# Swaps in a minibinder against ribonuclease P protein

The target was the ribonuclease P protein component from Crocinitomicaceae.

Target sequence: MNESFGKEYKLCSKKVMATVFEEGKTEKVYPFLLRYLAVDLRTNTRFQIVISVPKRKFKKAVDRNRIKRLIREAVRKKKYIIEEAITEEESQLALFLIYTSSQEESYQKIIDKIEALFLRLVENRA

Starting binder: EEKVTAIALLEILMEVFAKSPSPDADLGYILAESFKEFFEENNADDTLFSMSAVRSIIREFLFNQ

This is the structural model for those sequences.
Amino acid sequence: MNESFGKEYKLCSKKVMATVFEEGKTEKVYPFLLRYLAVDLRTNTRFQIVISVPKRKFKKAVDRNRIKRLIREAVRKKKYIIEEAITEEESQLALFLIYTSSQEESYQKIIDKIEALFLRLVENRA
Amino acid sequence: EEKVTAIALLEILMEVFAKSPSPDADLGYILAESFKEFFEENNADDTLFSMSAVRSIIREFLFNQ
């Protein structure tokens, strides 16, 4: 199981993100929204991801960065769910993962809900 | 199909969702805000959206029909 989660997973393409907005599907598993799209990403990874903690709910950058770190770690531990389900012959996934809670949730809740979210994603990605 | 700048449309979406009493309107606001932050941080002010996509997002979060 590969647990590395480097910059090859970082979604930076404005074109891909515009298409995710226009054509993507949405999953909702509190405290997350996930907007996603099957797409060719020009990378060896099965997905790329943007993680967002919106400024309206958390005014201080230090709080947003701490929450992002917890989410990123949970994604690193659970991305195998996606990588084992999606073959090299299938389209990759562009993921926009958005934190929707007004509270700083515990790591245990974050990782459990990331797992649930990724299981829904692989089941519903037809 | 009419195209408009992504930033302008996302700001309109945020205003629409902020005024709505729907329970899911807050999620729509957060979605629009998050996309806006992404495009601003990546110098993508020239990105264009279709109006049909904007209408689809409004339907998804305000009407869920």
């Amino acid at each position: 199981m590969n647990e590395s989660f480097g910059k090859e997973y970082k979604l930076c393409s404005k074109k891909v993100m515009a298409t995710v907005f226009e054509e993507g599907k949405t999953e909702k598993v509190y405290p997350f929204l996930l907007r996603y799209l099957a797409v060719d990403l020009r990378t060896n990874t099965r997905f790329q991801i943007v993680i967002s903690v919106p400024k309206r709910k958390f005014k201080k950058a230090v709080d947003r960065n701490r929450i992002k770190r917890l989410i990123r770690e949970a994604v690193r531990k659970k991305k195998y769910i996606i990588e084992e389900a999606i073959t090299e012959e299938e389209s990759q996934l562009a993921l926009f993962l958005i934190y929707t809670s007004s509270q700083e949730e515990s790591y245990q809740k974050i990782i459990d809900k990331i797992e649930a979210l990724f299981l829904r994603l692989v089941e519903n990605r037809a | 199909e009419e195209k408009v700048t992504a930033i302008a449309l996302l700001e309109i979406l945020m205003e629409v969702f902020a005024k709505s009493p729907s329970p899911d309107a807050d999620l729509g606001y957060i979605l629009a805000e998050s996309f806006k932050e992404f495009f601003e941080e990546n110098n993508a002010d020239d990105t264009l959206f279709s109006m049909s996509a904007v209408r689809s997002i409004i339907r998804e979060f305000l009407f869920n029909q």

All structures and binding effects below were computed, not measured at the bench.

## 1. I30→Q

Per the model, I30→Q probably left recognition of the target intact. In binder helix 2, isoleucine had rested against target P54, K57 and T100, and glutamine kept the latter two. The site apparently did not require a hydrophobic side chain. The starting binder remained the baseline.

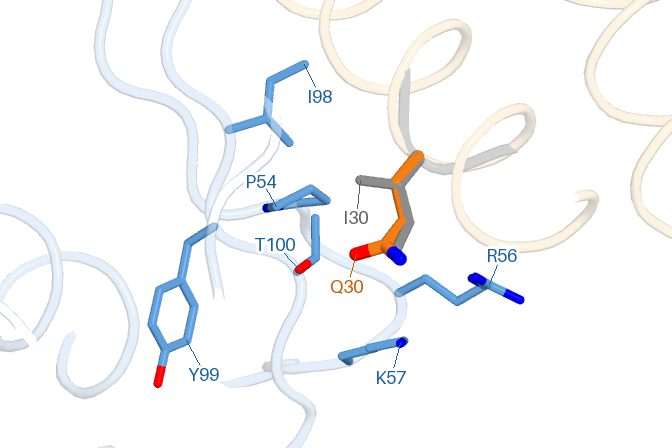
I30→Q, with the old side chain gray, the new one orange, and target residues including P54, K57 and T100 blue. Only one of the repeated predictions is pictured each time, with dashes for its possible hydrogen bonds; the text counts only contacts that most of the models share.

## 2. F35→I + V54→F

Against the baseline, F35→I + V54→F likely tied on predicted binding. The helix 2 phenylalanine had spanned target M17, V20, F21, R35 and F96, whereas isoleucine reached only F21 and F96. Binder L31 also met F96, perhaps compensating. In helix 3, V54 had grazed target F21, and the larger ring found no stable partner. Neither swap was kept.

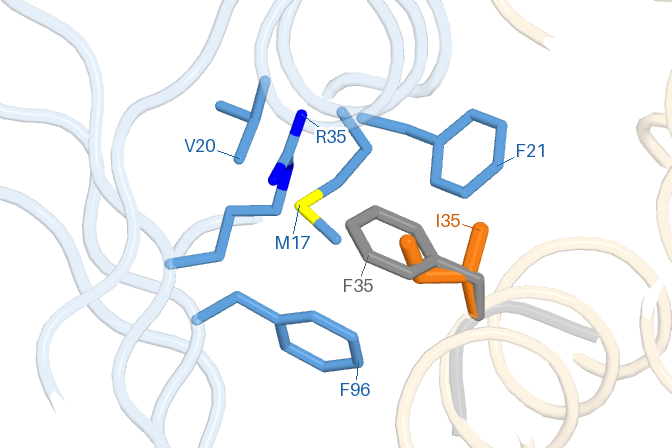
F35→I among target M17, V20, F21, R35 and F96.

## 3. N42→F

With N42→F, predicted binding persisted essentially unchanged. The ring turned a glancing contact between binder helix 2 and target C12 into fuller packing, and binder F38 reached target K14. The added contact brought no evident benefit, so the baseline stood.

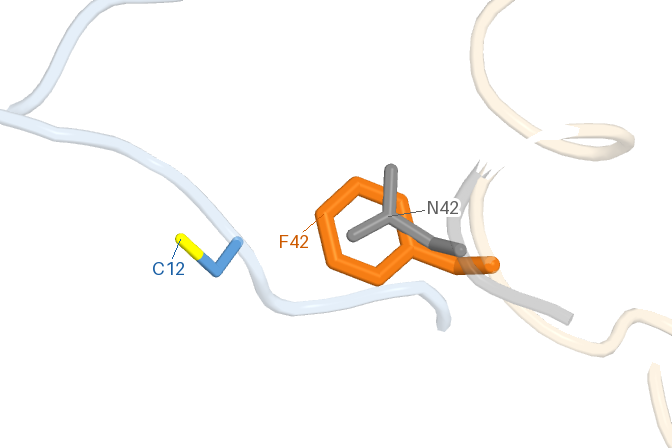
N42→F beside target C12.

## 4. F35→M + F38→V

The mutant with F35→M + F38→V matched the baseline in modelled binding. Methionine retained target F21 and F96, while valine kept target V50 but gave up C12 and M17. Binder S50 lost its backbone hydrogen bond to target E22. New contacts may have offset the loss of both helix 2 rings: binder L9 met target F21, and binder E33 formed a salt bridge with target R56. The swaps were dropped.

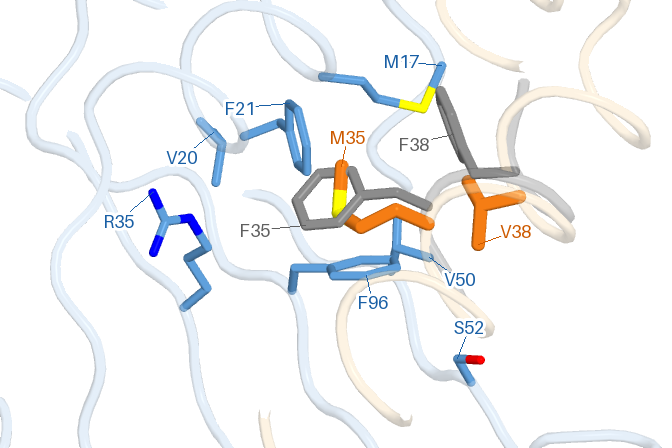
F35→M + F38→V near target M17, F21, V50 and F96.

## 5. F49→V

Per the model, F49→V probably enhanced recognition of the target. Valine in binder strand 2 covered the same target residues as phenylalanine: A18, F21 and E22. Elsewhere, binder K3 and E33 gained salt bridges to target E22 and R56, respectively, and binder L9 met target F21. A smaller side chain may have let the binder settle more comfortably against this target helix. The mutant became the baseline.

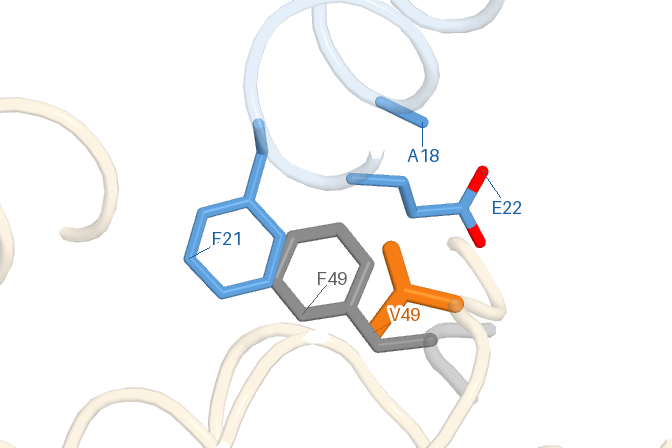
F49→V against target A18, F21 and E22.

## 6. E37→A + F61→R

Against the baseline, E37→A + F61→R likely lost on predicted binding. Alanine in helix 2 gave up both packing and a hydrogen bond to the backbone at target K55. In helix 3, F61 had leaned on target K28, whereas arginine only skimmed T26 and L33. Binder E33 also lost its salt bridge to target R56. A positive charge near target K28 was plausibly unfavorable, although neither swap was tested alone. Both were discarded.

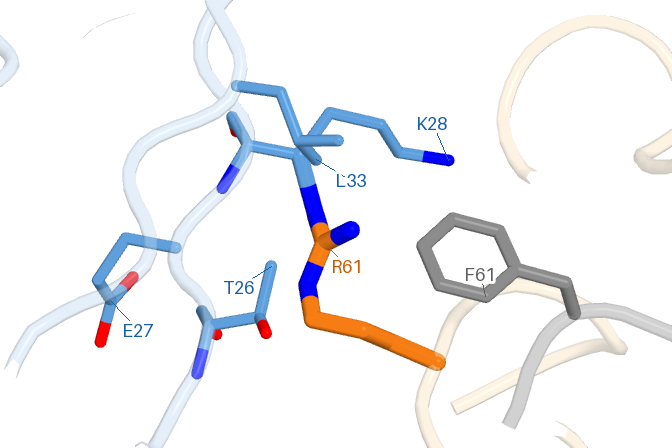
F61→R near target T26, K28 and L33, with the old binder laid onto the new pose.

## 7. E33→R + E37→D

For E33→R + E37→D, computed binding stayed about level. In helix 2, E33 had bonded to both the backbone and the charged side chain of target R56, and E37 to the backbone of target K55. Neither replacement held a lasting contact, suggesting that these polar links contributed little net stability. The baseline was retained.

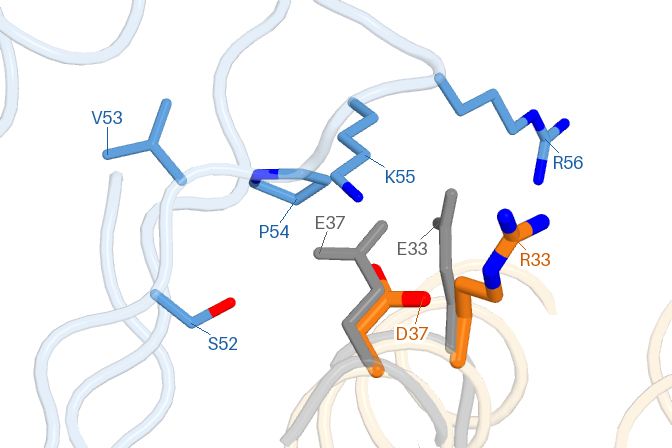
E33→R + E37→D beside target P54, K55 and R56.

## 8. I30→A

The binder with I30→A was predicted to match the baseline. Isoleucine had lain against target K57 and T100, while alanine only brushed P54, I98 and T100. Neighboring contacts shifted: binder L27 and L31 reached target K28 and I98, respectively, while polar links to target K55 and R56 lapsed. Bulk at this position seemed dispensable, and the swap was not adopted.

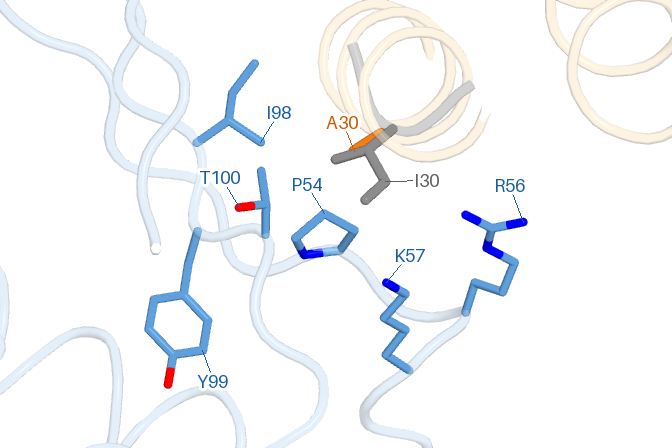
I30→A near target P54, K57, I98 and T100.

## 9. F38→W + S50→K

Per the model, F38→W + S50→K probably strengthened recognition. Tryptophan in helix 2 kept target C12, M17 and V50 and extended to K14. Lysine in strand 2 preserved the backbone hydrogen bond to target E22, lay along that residue and formed a salt bridge with target E23. Some contacts disappeared, including the bridge from binder K3 to target E22. The broader ring, the lysine beside an acidic patch, or both could have been responsible. Both swaps entered the baseline.

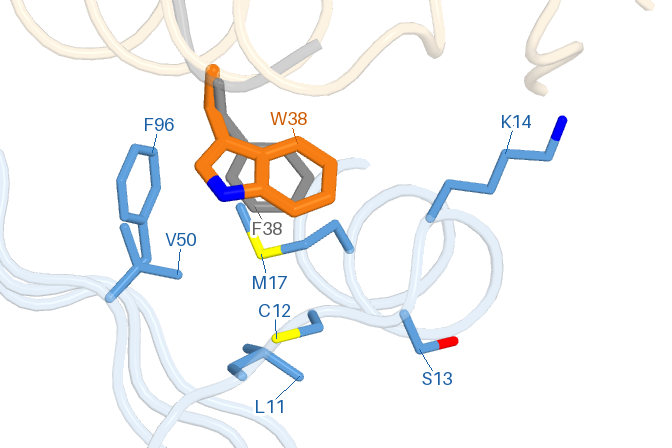
F38→W among target C12, K14, M17 and V50.

## 10. D24→T + I30→E

Against the baseline, D24→T + I30→E likely tied on modelled binding. Threonine gave up a salt bridge to target K28. Glutamate replaced packing against target K57 with a salt bridge and still touched T100. Helix 2 thus traded one charge pair for another, perhaps evenly, and the baseline stood.

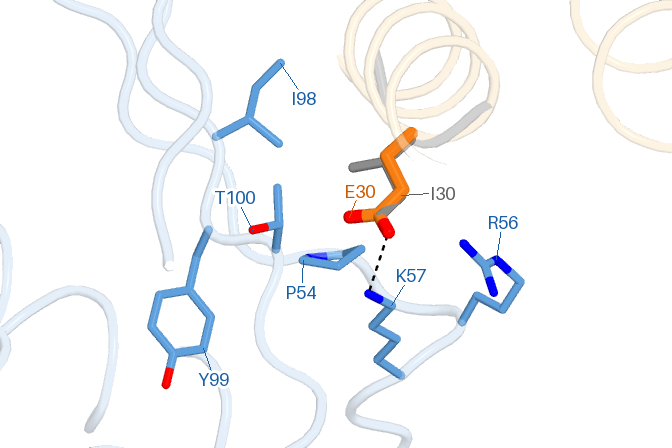
I30→E near target R56, K57 and T100.

## 11. A53→K + E60→R

With A53→K + E60→R, both in helix 3, predicted binding deteriorated. Alanine had sat against target F21 and E22. Lysine instead paired with target E22 and E23, while binder K50 lost its backbone bond and packing at E22. Arginine exchanged glutamate's hydrogen bond to target T26 and salt bridge to target R35 for a bond to the E23 backbone. Crowding at 53 or charge reversal at 60 could have outweighed the new pairs. The mutant was set aside.

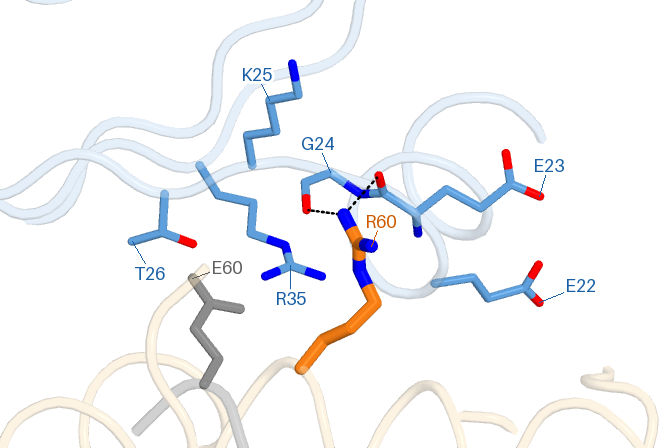
E60→R near target E23, T26 and R35.

## 12. F39→Y + A53→R

The binder with F39→Y + A53→R underperformed the baseline in the predictions. Tyrosine in helix 2 traded packing against target M17 for a hydrogen bond to the backbone of target A18. Arginine touched target E22 but lacked alanine's contact with F21. Binder V49 lost target A18, and binder K50 lost its packing against target E22 and its bridge to E23. A long residue at 53 may again have disturbed strand 2, though the tyrosine could also have contributed. Neither swap was kept.

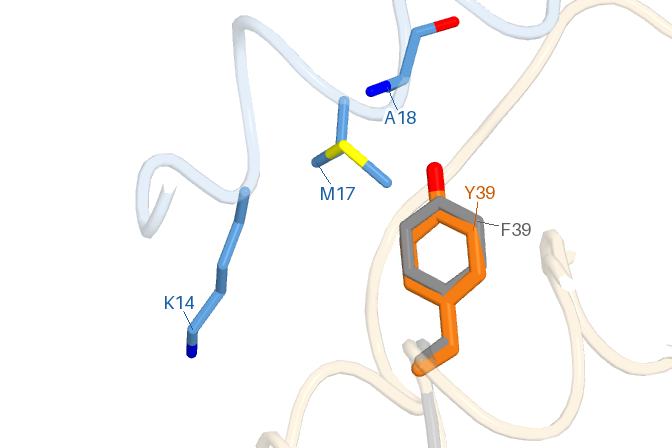
F39→Y beside target K14, M17 and A18.

## 13. E33→Q

Per the model, E33→Q probably preserved recognition. Glutamine still rested against target R56 but, being neutral, could not form the salt bridge. This single swap suggested that the charge pair was worth little, as is common where water competes for it. The baseline did not change.

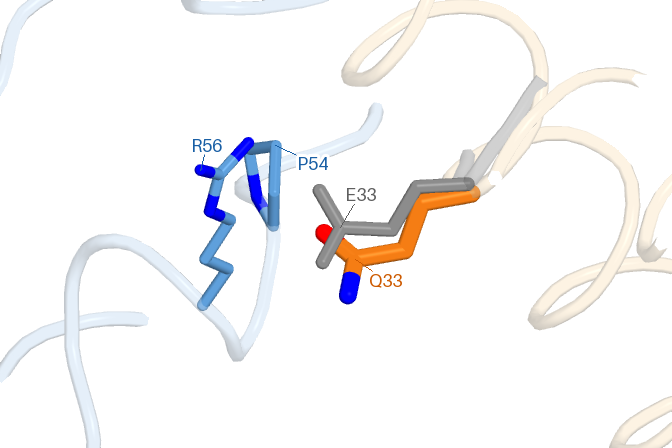
E33→Q beside target P54 and R56.

## 14. L27→F + F35→D

Against the baseline, L27→F + F35→D likely lost on computed binding. In helix 2, position 27 shifted from target T100 to K28. Aspartate at 35 kept only target F96, leaving M17, V20, F21 and R35, and binder L31 and F61 both lost target L33. Since isoleucine and methionine had been tolerated at 35, a charge in this largely hydrophobic patch was the likelier cause, though it was not isolated. Both swaps were dropped.

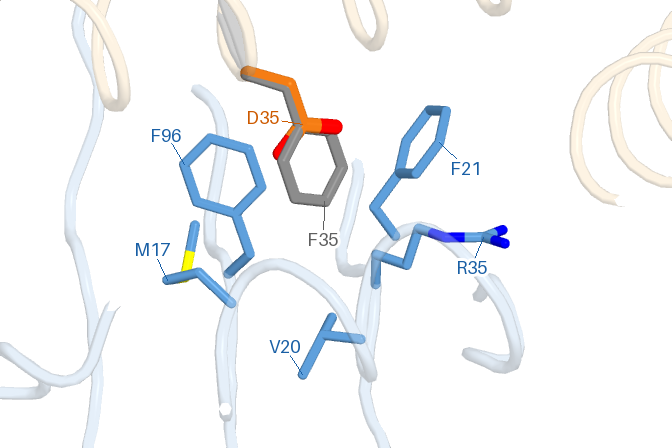
F35→D among target M17, V20, F21, R35 and F96.

## 15. E37→A + V49→L

For E37→A + V49→L, predicted binding held about steady. Leucine covered target A18, F21 and E22 just as valine had. Alanine again let go of target K55, and binder E41 lost its salt bridge to that lysine. This tolerance pointed toward F61→R as the more probable liability in mutant 6, although the backgrounds differed. The baseline was retained.

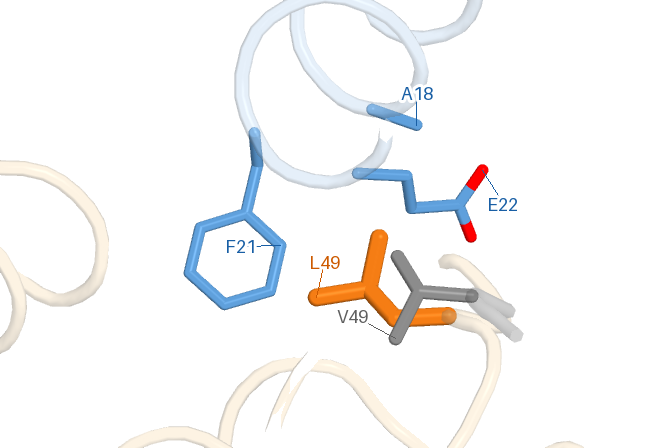
V49→L against target A18, F21 and E22.

## 16. L9→G + L10→S

The binder with L9→G + L10→S was predicted to outbind the baseline. Both helix 1 leucines had pressed against target F21, which their replacements only grazed. Binder V54 now packed against F21 and binder L31 against target F96, while binder K50 lost its bridge to target E23. Removing bulk may have helped helices 2 and 3 seat themselves, but the contacts did not clearly explain the gain. The pair was carried into the baseline.

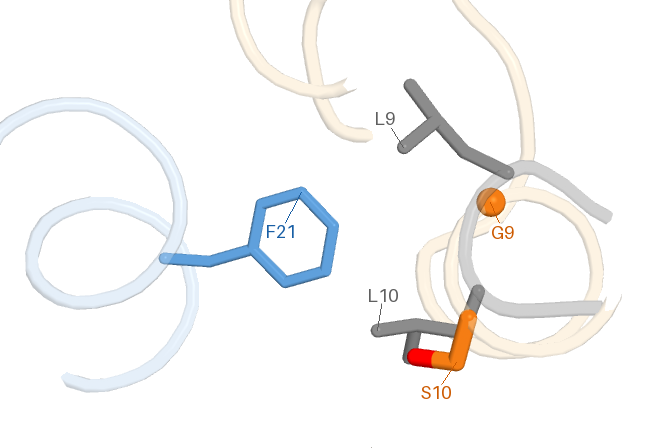
L9→G + L10→S beside target F21.

## 17. S10→A + I30→D

Per the model, S10→A + I30→D probably left recognition intact. Alanine, like serine, made only marginal contact with target F21. Aspartate gave up target T100, met P54 and formed salt bridges with R56 and K57, as did binder D26. Binder E33 lost its own bridge to R56. The cost of stripping water from these charges may have cancelled their benefit, and the baseline stood.

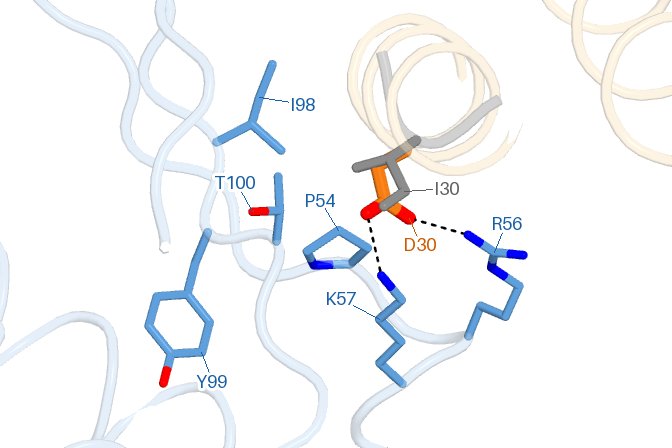
I30→D near target P54, R56 and K57.

## Final design and target preferences

The best design was mutant 16, carrying L9→G + L10→S + F38→W + V49 in place of F49 + S50→K. Its predicted binding was far better than that of the starting binder, and its interface was modelled with confidence.

Final binder: EEKVTAIAGSEILMEVFAKSPSPDADLGYILAESFKEWFEENNADDTLVKMSAVRSIIREFLFNQ

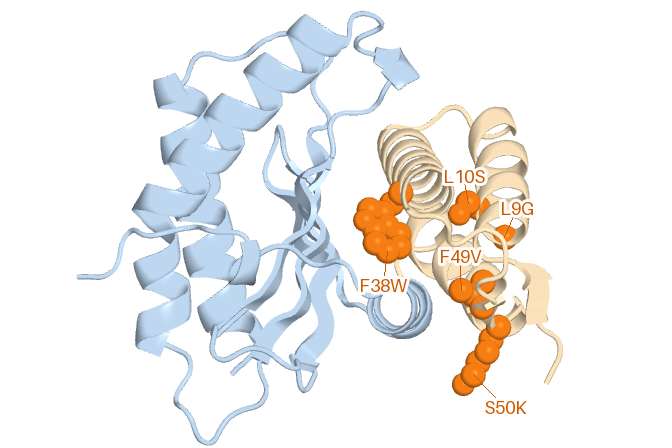
The final complex, with the target pale blue, the binder pale orange and the side chains that differ from the start as orange spheres.

The predictions favored hydrophobic coverage of the target surface around M17, F21, V50 and F96, supplied by binder L31, F35 and W38 in helix 2, with L13, V49, A53, V54 and I57 gathered around target F21. Fit seemed to matter more than bulk. Binder position 35 accepted phenylalanine, isoleucine or methionine, and 49 did better with valine than phenylalanine, with leucine also tolerated. Small residues at 9 and 10 were favored as a pair, as was tryptophan at 38 with lysine at 50.

Around this core, the best design retained hydrogen bonds from binder S34 to target S52 and from the binder K50 backbone to target E22, along with binder E60's links to target T26 and R35. Binder positions 30, 33 and 37, facing the target's basic K55 to K57 stretch, tolerated varied side chains, and extra salt bridges there brought no predicted gain. On the evidence of paired swaps only, the predictions favored avoiding aspartate at binder position 35, long basic residues at 53, and arginine in place of the acid at 60 or the aromatic ring at 61.